Mutating a minibinder against a bacterial Roadblock/LAMTOR2 domain protein

The target, a bacterial Roadblock/LAMTOR2 domain-containing protein: MNIQKLNGCLEGLRKDLGDGLLASSIVSTDDGQVLVATDRSNTAGATLLNEITASIREGLKTYPVELGQYYYIDVAGNMGILAIPFGDYQWAIVVNKKQVKLGLLLNVVLPNIINAFEDAVVS

The starting binder, 65 residues long: DKTVERKRRRFIELGEQVNREKPSPRLEEIIREAKEHPERMNAFVLAKAFIELLEFWLKSKGYIQ

Backbone model:
């Protein structure tokens, strides 16, 4: 894991989404520690998202199937949350749905940021 | 299952913390169901509960209205 590359992930995401990016963090799934964030005071949100991911994985075992590269939560109002778990880390991304269309996010932005994130984690 | 029971207890703890900051009758109902009906708690039910808790937390912090 390379902290400079993780910061680069957040900087690249800001360039891709502009003001449509409301918040983002990359956290350890082992203990919920925030490694990089747009707002480091957001630790409870990281803990909640880690619990959501773990519960989804547990539920998927009953089929069984594996969780893929990401999932998306359509939050009431104008917010969406993209979760990208990889290795012992998770990238949380909160967007304004009025400014960031889901098709652009999932088909254009996501493939590039996943590659950068995976590179930062394995480095 | 020990994993599900641990997550249920964690949800109650975090849920009560969020509810103290910004009380909500809906969140109180969800917390009560988790306490009184542990037999209804499985991995997907808890995933949904944590998602709802995250939404309440975002509201309490002013990210949504």
């Amino acid at each position: 894991m390379n902290i400079q590359k993780l910061n680069g992930c957040l900087e690249g995401l800001r360039k891709d989404l502009g003001d449509g990016l409301l918040a983002s963090s990359i956290v350890s799934t082992d203990d919920g520690q925030v490694l990089v964030a747009t707002d480091r005071s957001n630790t409870a949100g990281a803990t909640l998202l880690n619990e959501i991911t773990a519960s989804i994985r547990e539920g998927l075992k009953t089929y069984p199937v594996e969780l893929g590269q990401y999932y998306y939560i359509d939050v009431a109002g104008n917010m969406g949350i993209l979760a990208i778990p990889f290795g012992d880390y998770q990238w949380a991304i909160v967007v304004n749905k009025k400014q960031v269309k889901l098709g652009l996010l999932l088909n254009v932005v996501l493939p590039n940021i996943i590659n950068a994130f995976e590179d930062a984690v394995v480095s | 299952d020990k994993t599900v029971e641990r997550k249920r207890r964690r949800f109650i703890e975090l849920g009560e913390q969020v509810n103290r900051e910004k009380p909500s009758p809906r969140l109180e109902e969800i917390i009560r169901e988790a306490k009184e009906h542990p037999e209804r708690m499985n991995a997907f039910v808890l995933a949904k509960a944590f998602i709802e808790l995250l939404e309440f937390w975002l509201k309490s912090k002013g990210y949504i209205q």

The site centred on the target's helical stretch from A44 to Y63, where greasy L48, I52 and L60 sat among small side chains and the acids E51 and E58. Beside it, the target's I73, V75, M79 and I81 formed a hydrophobic patch. The binder met this surface mainly with its third helix, helped by its first helix and its tail.

All structures and outcomes here were computed, and none came from an experiment. Each mutant was made from the running best and compared with it.

The first mutant, P to K at position 38, was classed as affinity-enhancing in the prediction. Neither residue made steady contact with the target from this binder loop, so the contacts don't explain the gain. K38 was carried forward.

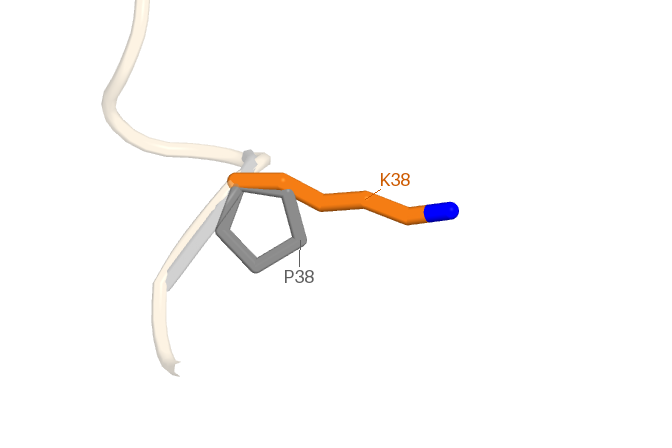
P to K at position 38, with no target residue near enough to draw; close-ups show the old side chain in gray, the new in orange and target residues in blue. Dashes in these pictures mark polar contacts in a single prediction; the text counts only contacts that most of the models share.

Changing L to V at position 54 brought a large loss of predicted affinity. From the binder's third helix, leucine had rested against the target's L48, I52 and I81, whereas the mutant could not be placed on the target with confidence. Valine is shorter and less comfortable in a helix, so it may have left this hydrophobic patch underfilled.

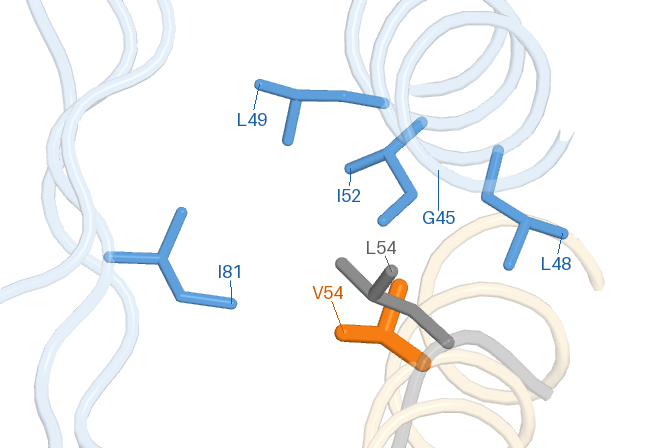
L to V at position 54, with the target's G45, L48, L49, I52 and I81.

In modelled binding, the mutant with K to L at position 7 was much improved. Both side chains lay against the target's A54 and S55 from the first helix, and the mutant also gained a salt bridge between binder R6 and target E51. Leucine probably covered those small residues better, without bringing a charge into the contact. L7 joined the running best.

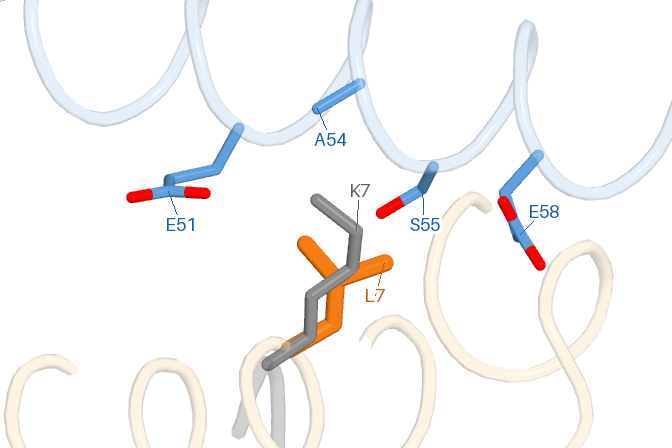
K to L at position 7, with the target's E51, A54, S55 and E58.

Swapped into the running best, A to N at position 43 severely impaired predicted binding. This third-helix alanine had sat against the target's E58, and with asparagine the model found no convincing arrangement of the complex. The helices may approach too closely here to admit a larger, polar group.

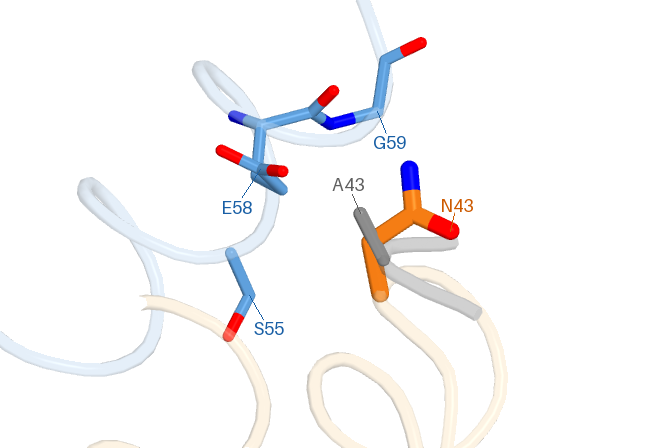
A to N at position 43, with the target's S55, E58 and G59.

As far as computed binding went, L to S at position 58 was detrimental. Leucine, late in the third helix, had leaned on the target's M79, which serine only grazed. A small hydroxyl-bearing side chain was presumably poor cover for a greasy methionine.

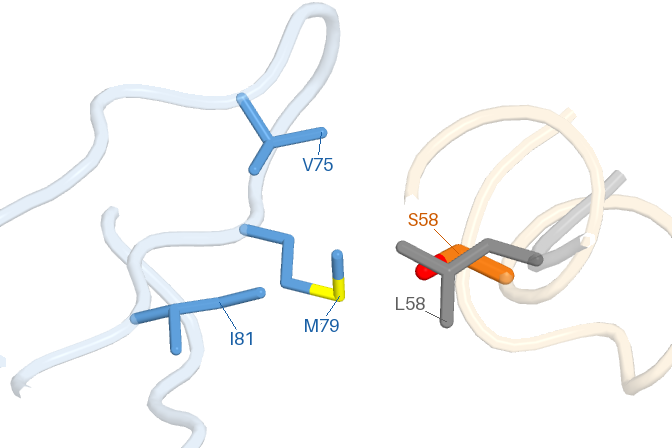
L to S at position 58, with the target's V75, M79 and I81.

The mutant with L to Y at position 53 was predicted to be strongly affinity-reducing. Leucine had met the target's L48 from the third helix, while the tyrosine version yielded no trustworthy model of the complex. The ring may have been too bulky, though that remains a guess.

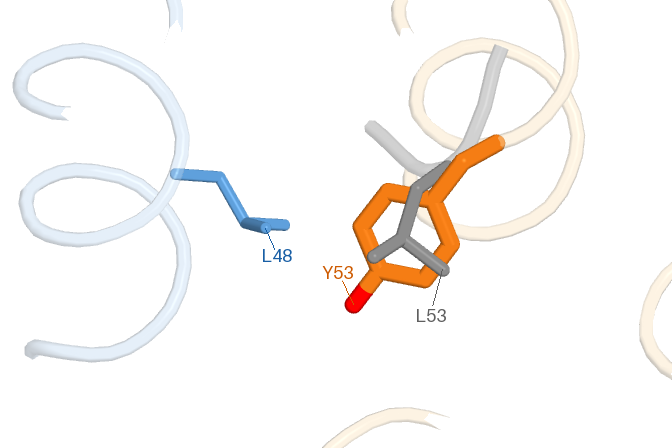
L to Y at position 53, with the mutant laid onto the earlier design's pose and the target's L48 drawn.

Replacing A with T at position 43 gave a large drop in predicted affinity. Threonine kept alanine's contact with the target's E58, reached G59 and hydrogen-bonded to its backbone, but the binder's neighbouring F44 lost touch with target L60. Together with the asparagine result, this suggested a tight spot where a new hydrogen bond could not pay for extra bulk.

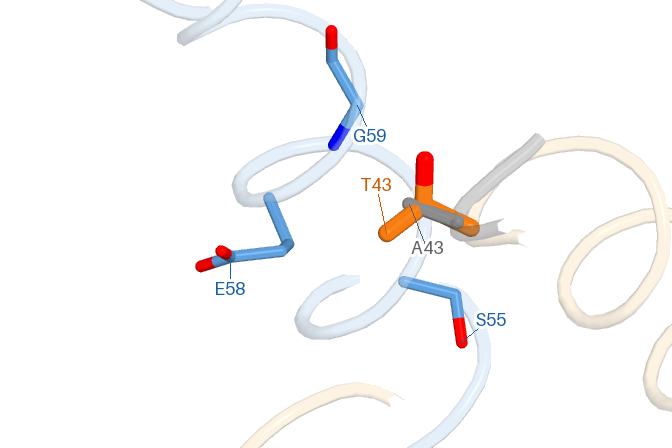
A to T at position 43, with the target's S55, E58 and G59.

Predicted binding improved with D to S at position 1. At the binder's N-terminus, aspartate had put a negative charge near the target's E58, and serine hydrogen-bonded to that glutamate instead. Trading repulsion for a compatible polar contact was the likely benefit, and S1 was kept.

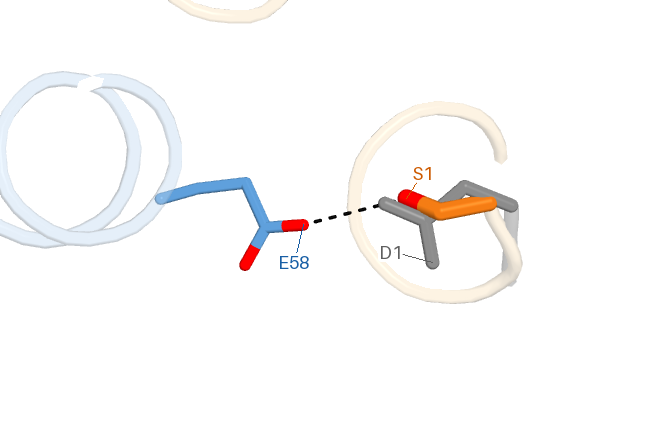
D to S at position 1, with the target's E58.

Introducing Y to L at position 63 left modelled binding about the same. In the running best, this tail tyrosine hydrogen-bonded to the target's N42, whereas leucine merely brushed target M79. The hydrogen bond therefore looked dispensable, but with nothing gained, tyrosine stayed.

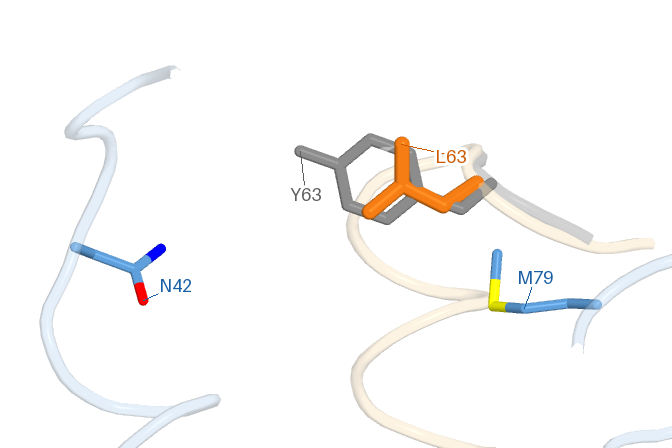
Y to L at binder position 63, with the target's N42 and M79.

For predicted binding, L to F at position 7 was highly detrimental. Phenylalanine retained leucine's contacts with the target's A54 and S55 and extended to E58. The binder's Y63 picked up target M79, but its S1 lost the hydrogen bond to E58. The ring probably crowded a surface that leucine already fitted.

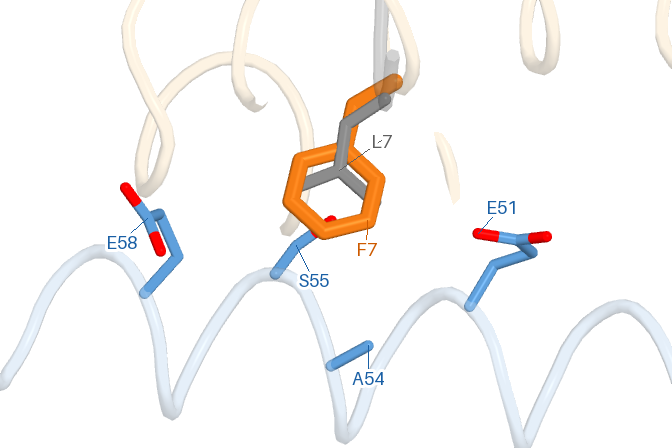
L to F at position 7, with the target's E51, A54, S55 and E58.

The mutant with I to V at position 51 came out as roughly affinity-neutral in the model. Valine reached the target's I52 and I73 from the third helix just as isoleucine had, although binder L14 slipped off target T47. This position apparently could spare a methyl group. The running best kept isoleucine.

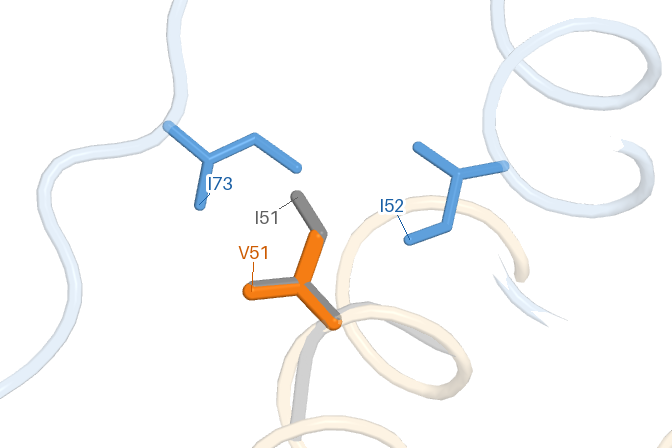
I to V at binder position 51, with the target's I52 and I73.

Changing L to Y at position 54 led to a loss of predicted affinity. Leucine touched the target's L48 and I52 in the running best, and tyrosine added G45, L49 and I81. That wider reach may have come at the cost of crowding or of burying a hydroxyl among greasy residues. With valine also losing, leucine seemed the best fit of those tried.

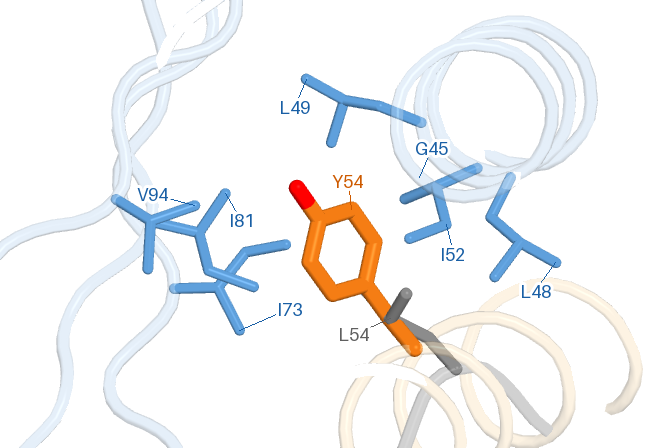
L to Y at position 54, with the target's G45, L48, L49, I52, I73, I81 and V94.

In computed binding, the mutant with Y to K at position 63 was badly impaired. Tyrosine's hydrogen bond to the target's N42 gave way to a glancing contact with target L22. Elsewhere, the binder's S1, L7 and I64 lost their respective contacts with the target's E58, A54 and M79. Since leucine had managed without the hydrogen bond, the likelier problem was a charge near the hydrophobic patch unsettling the whole pose.

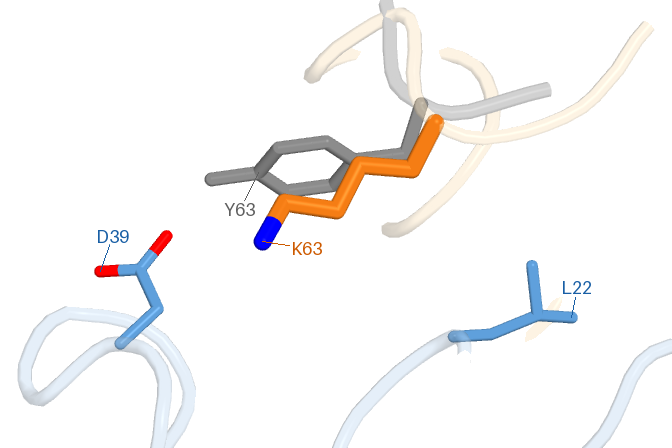
Y to K at binder position 63, with the old binder laid onto the new pose and the target's L22 and D39 drawn.

Placed in the running best, R to K at position 10 hardly altered predicted binding. Lysine still lay against the target's E51 from the first helix but lacked arginine's salt bridge to it, while binder I64 gained a contact with target V75. That salt bridge seemed inessential, perhaps because the binder's R6 also paired with E51. Arginine remained.

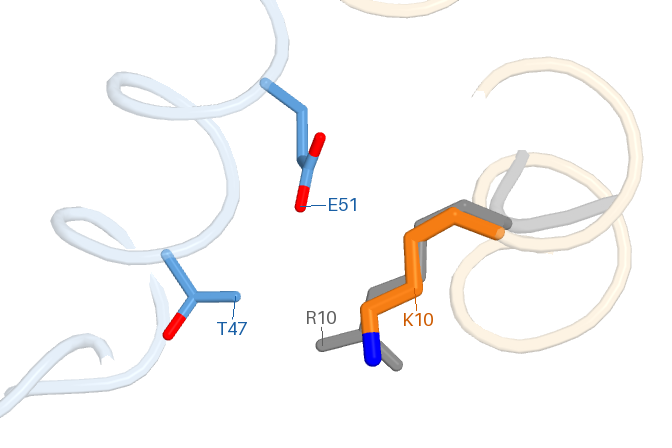
R to K at position 10, with the target's T47 and E51.

Where modelled binding was concerned, L to N at position 7 did a great deal of harm. Leucine had covered the target's A54 and S55, but asparagine only skimmed E51 and S55. Alongside lysine and phenylalanine, this suggested that the spot favored a medium-sized nonpolar side chain.

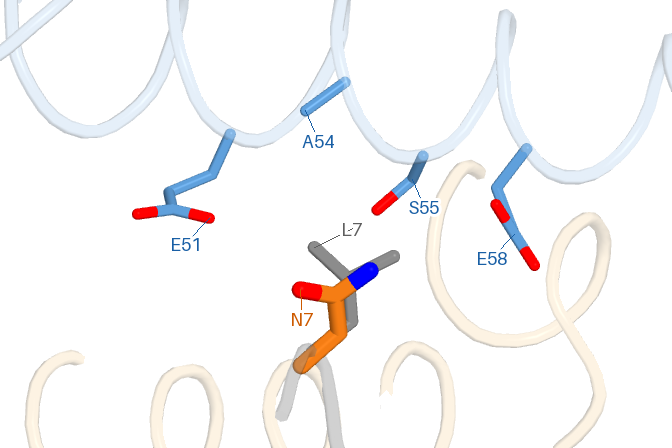
L to N at position 7, with the target's E51, A54, S55 and E58.

The mutant with F to H at position 44 was classed as reducing predicted affinity. From the third helix, phenylalanine had spanned the target's G59, L60 and Y63. Histidine held on to G59 alone, and a new contact between binder I64 and target V75 did not make up the difference. The smaller, more polar ring probably suited this hydrophobic surface less well, and F44 stayed.

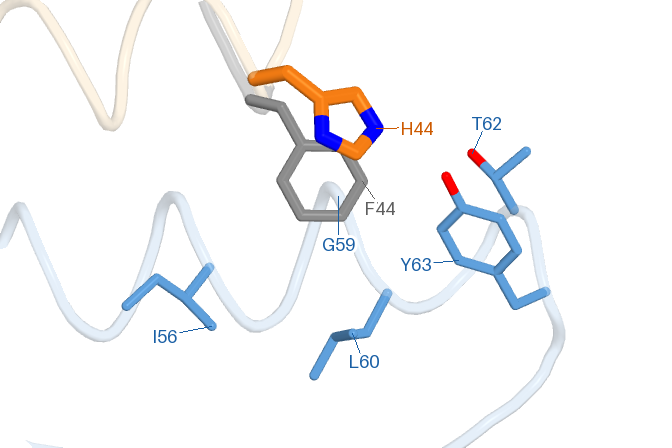
F to H at position 44, with the target's I56, G59, L60, T62 and Y63.

The best design overall carried P to K at position 38, K to L at position 7 and D to S at position 1. Its interface was modelled with confidence, and its predicted binding was far better than the starting binder's.

The final sequence: SKTVERLRRRFIELGEQVNREKPSPRLEEIIREAKEHKERMNAFVLAKAFIELLEFWLKSKGYIQ

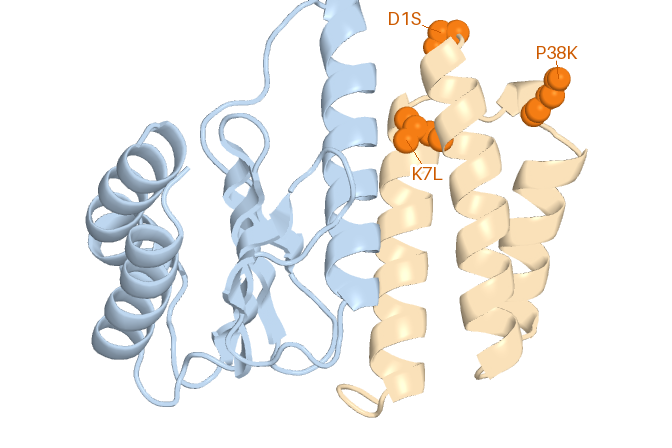
The whole final complex, with the target in pale blue, the binder in pale orange and the side chains that differ from the start as orange spheres.

For this target, the predictions favored a closely fitted hydrophobic face on the binder's third helix. That meant leucines at 53 and 54 against the target's L48 and, for 54, I52, another leucine at 58 against target M79, and phenylalanine at 44 across target G59, L60 and Y63. Binder position 43 did best as a small alanine, while 51 accepted isoleucine or valine. The binder's F50 and W57 also lay in this face but were never varied.

On the first helix, the predictions favored leucine at 7 over the target's A54 and S55, with either arginine or lysine at 10 beside target E51. At the N-terminus they preferred serine to an acid near target E58, and in the tail they accepted tyrosine or leucine at 63. Lysine at 38 was favored for reasons the contacts left open.

The changes to avoid, by these predictions, were extra bulk at binder position 43, aromatic rings at 7, 53 or 54, a shorter side chain at 54, polar replacements at 7, 44 or 58, and lysine at 63. Fit appeared to matter more than reach, since several side chains touched more of the target and still lowered predicted affinity.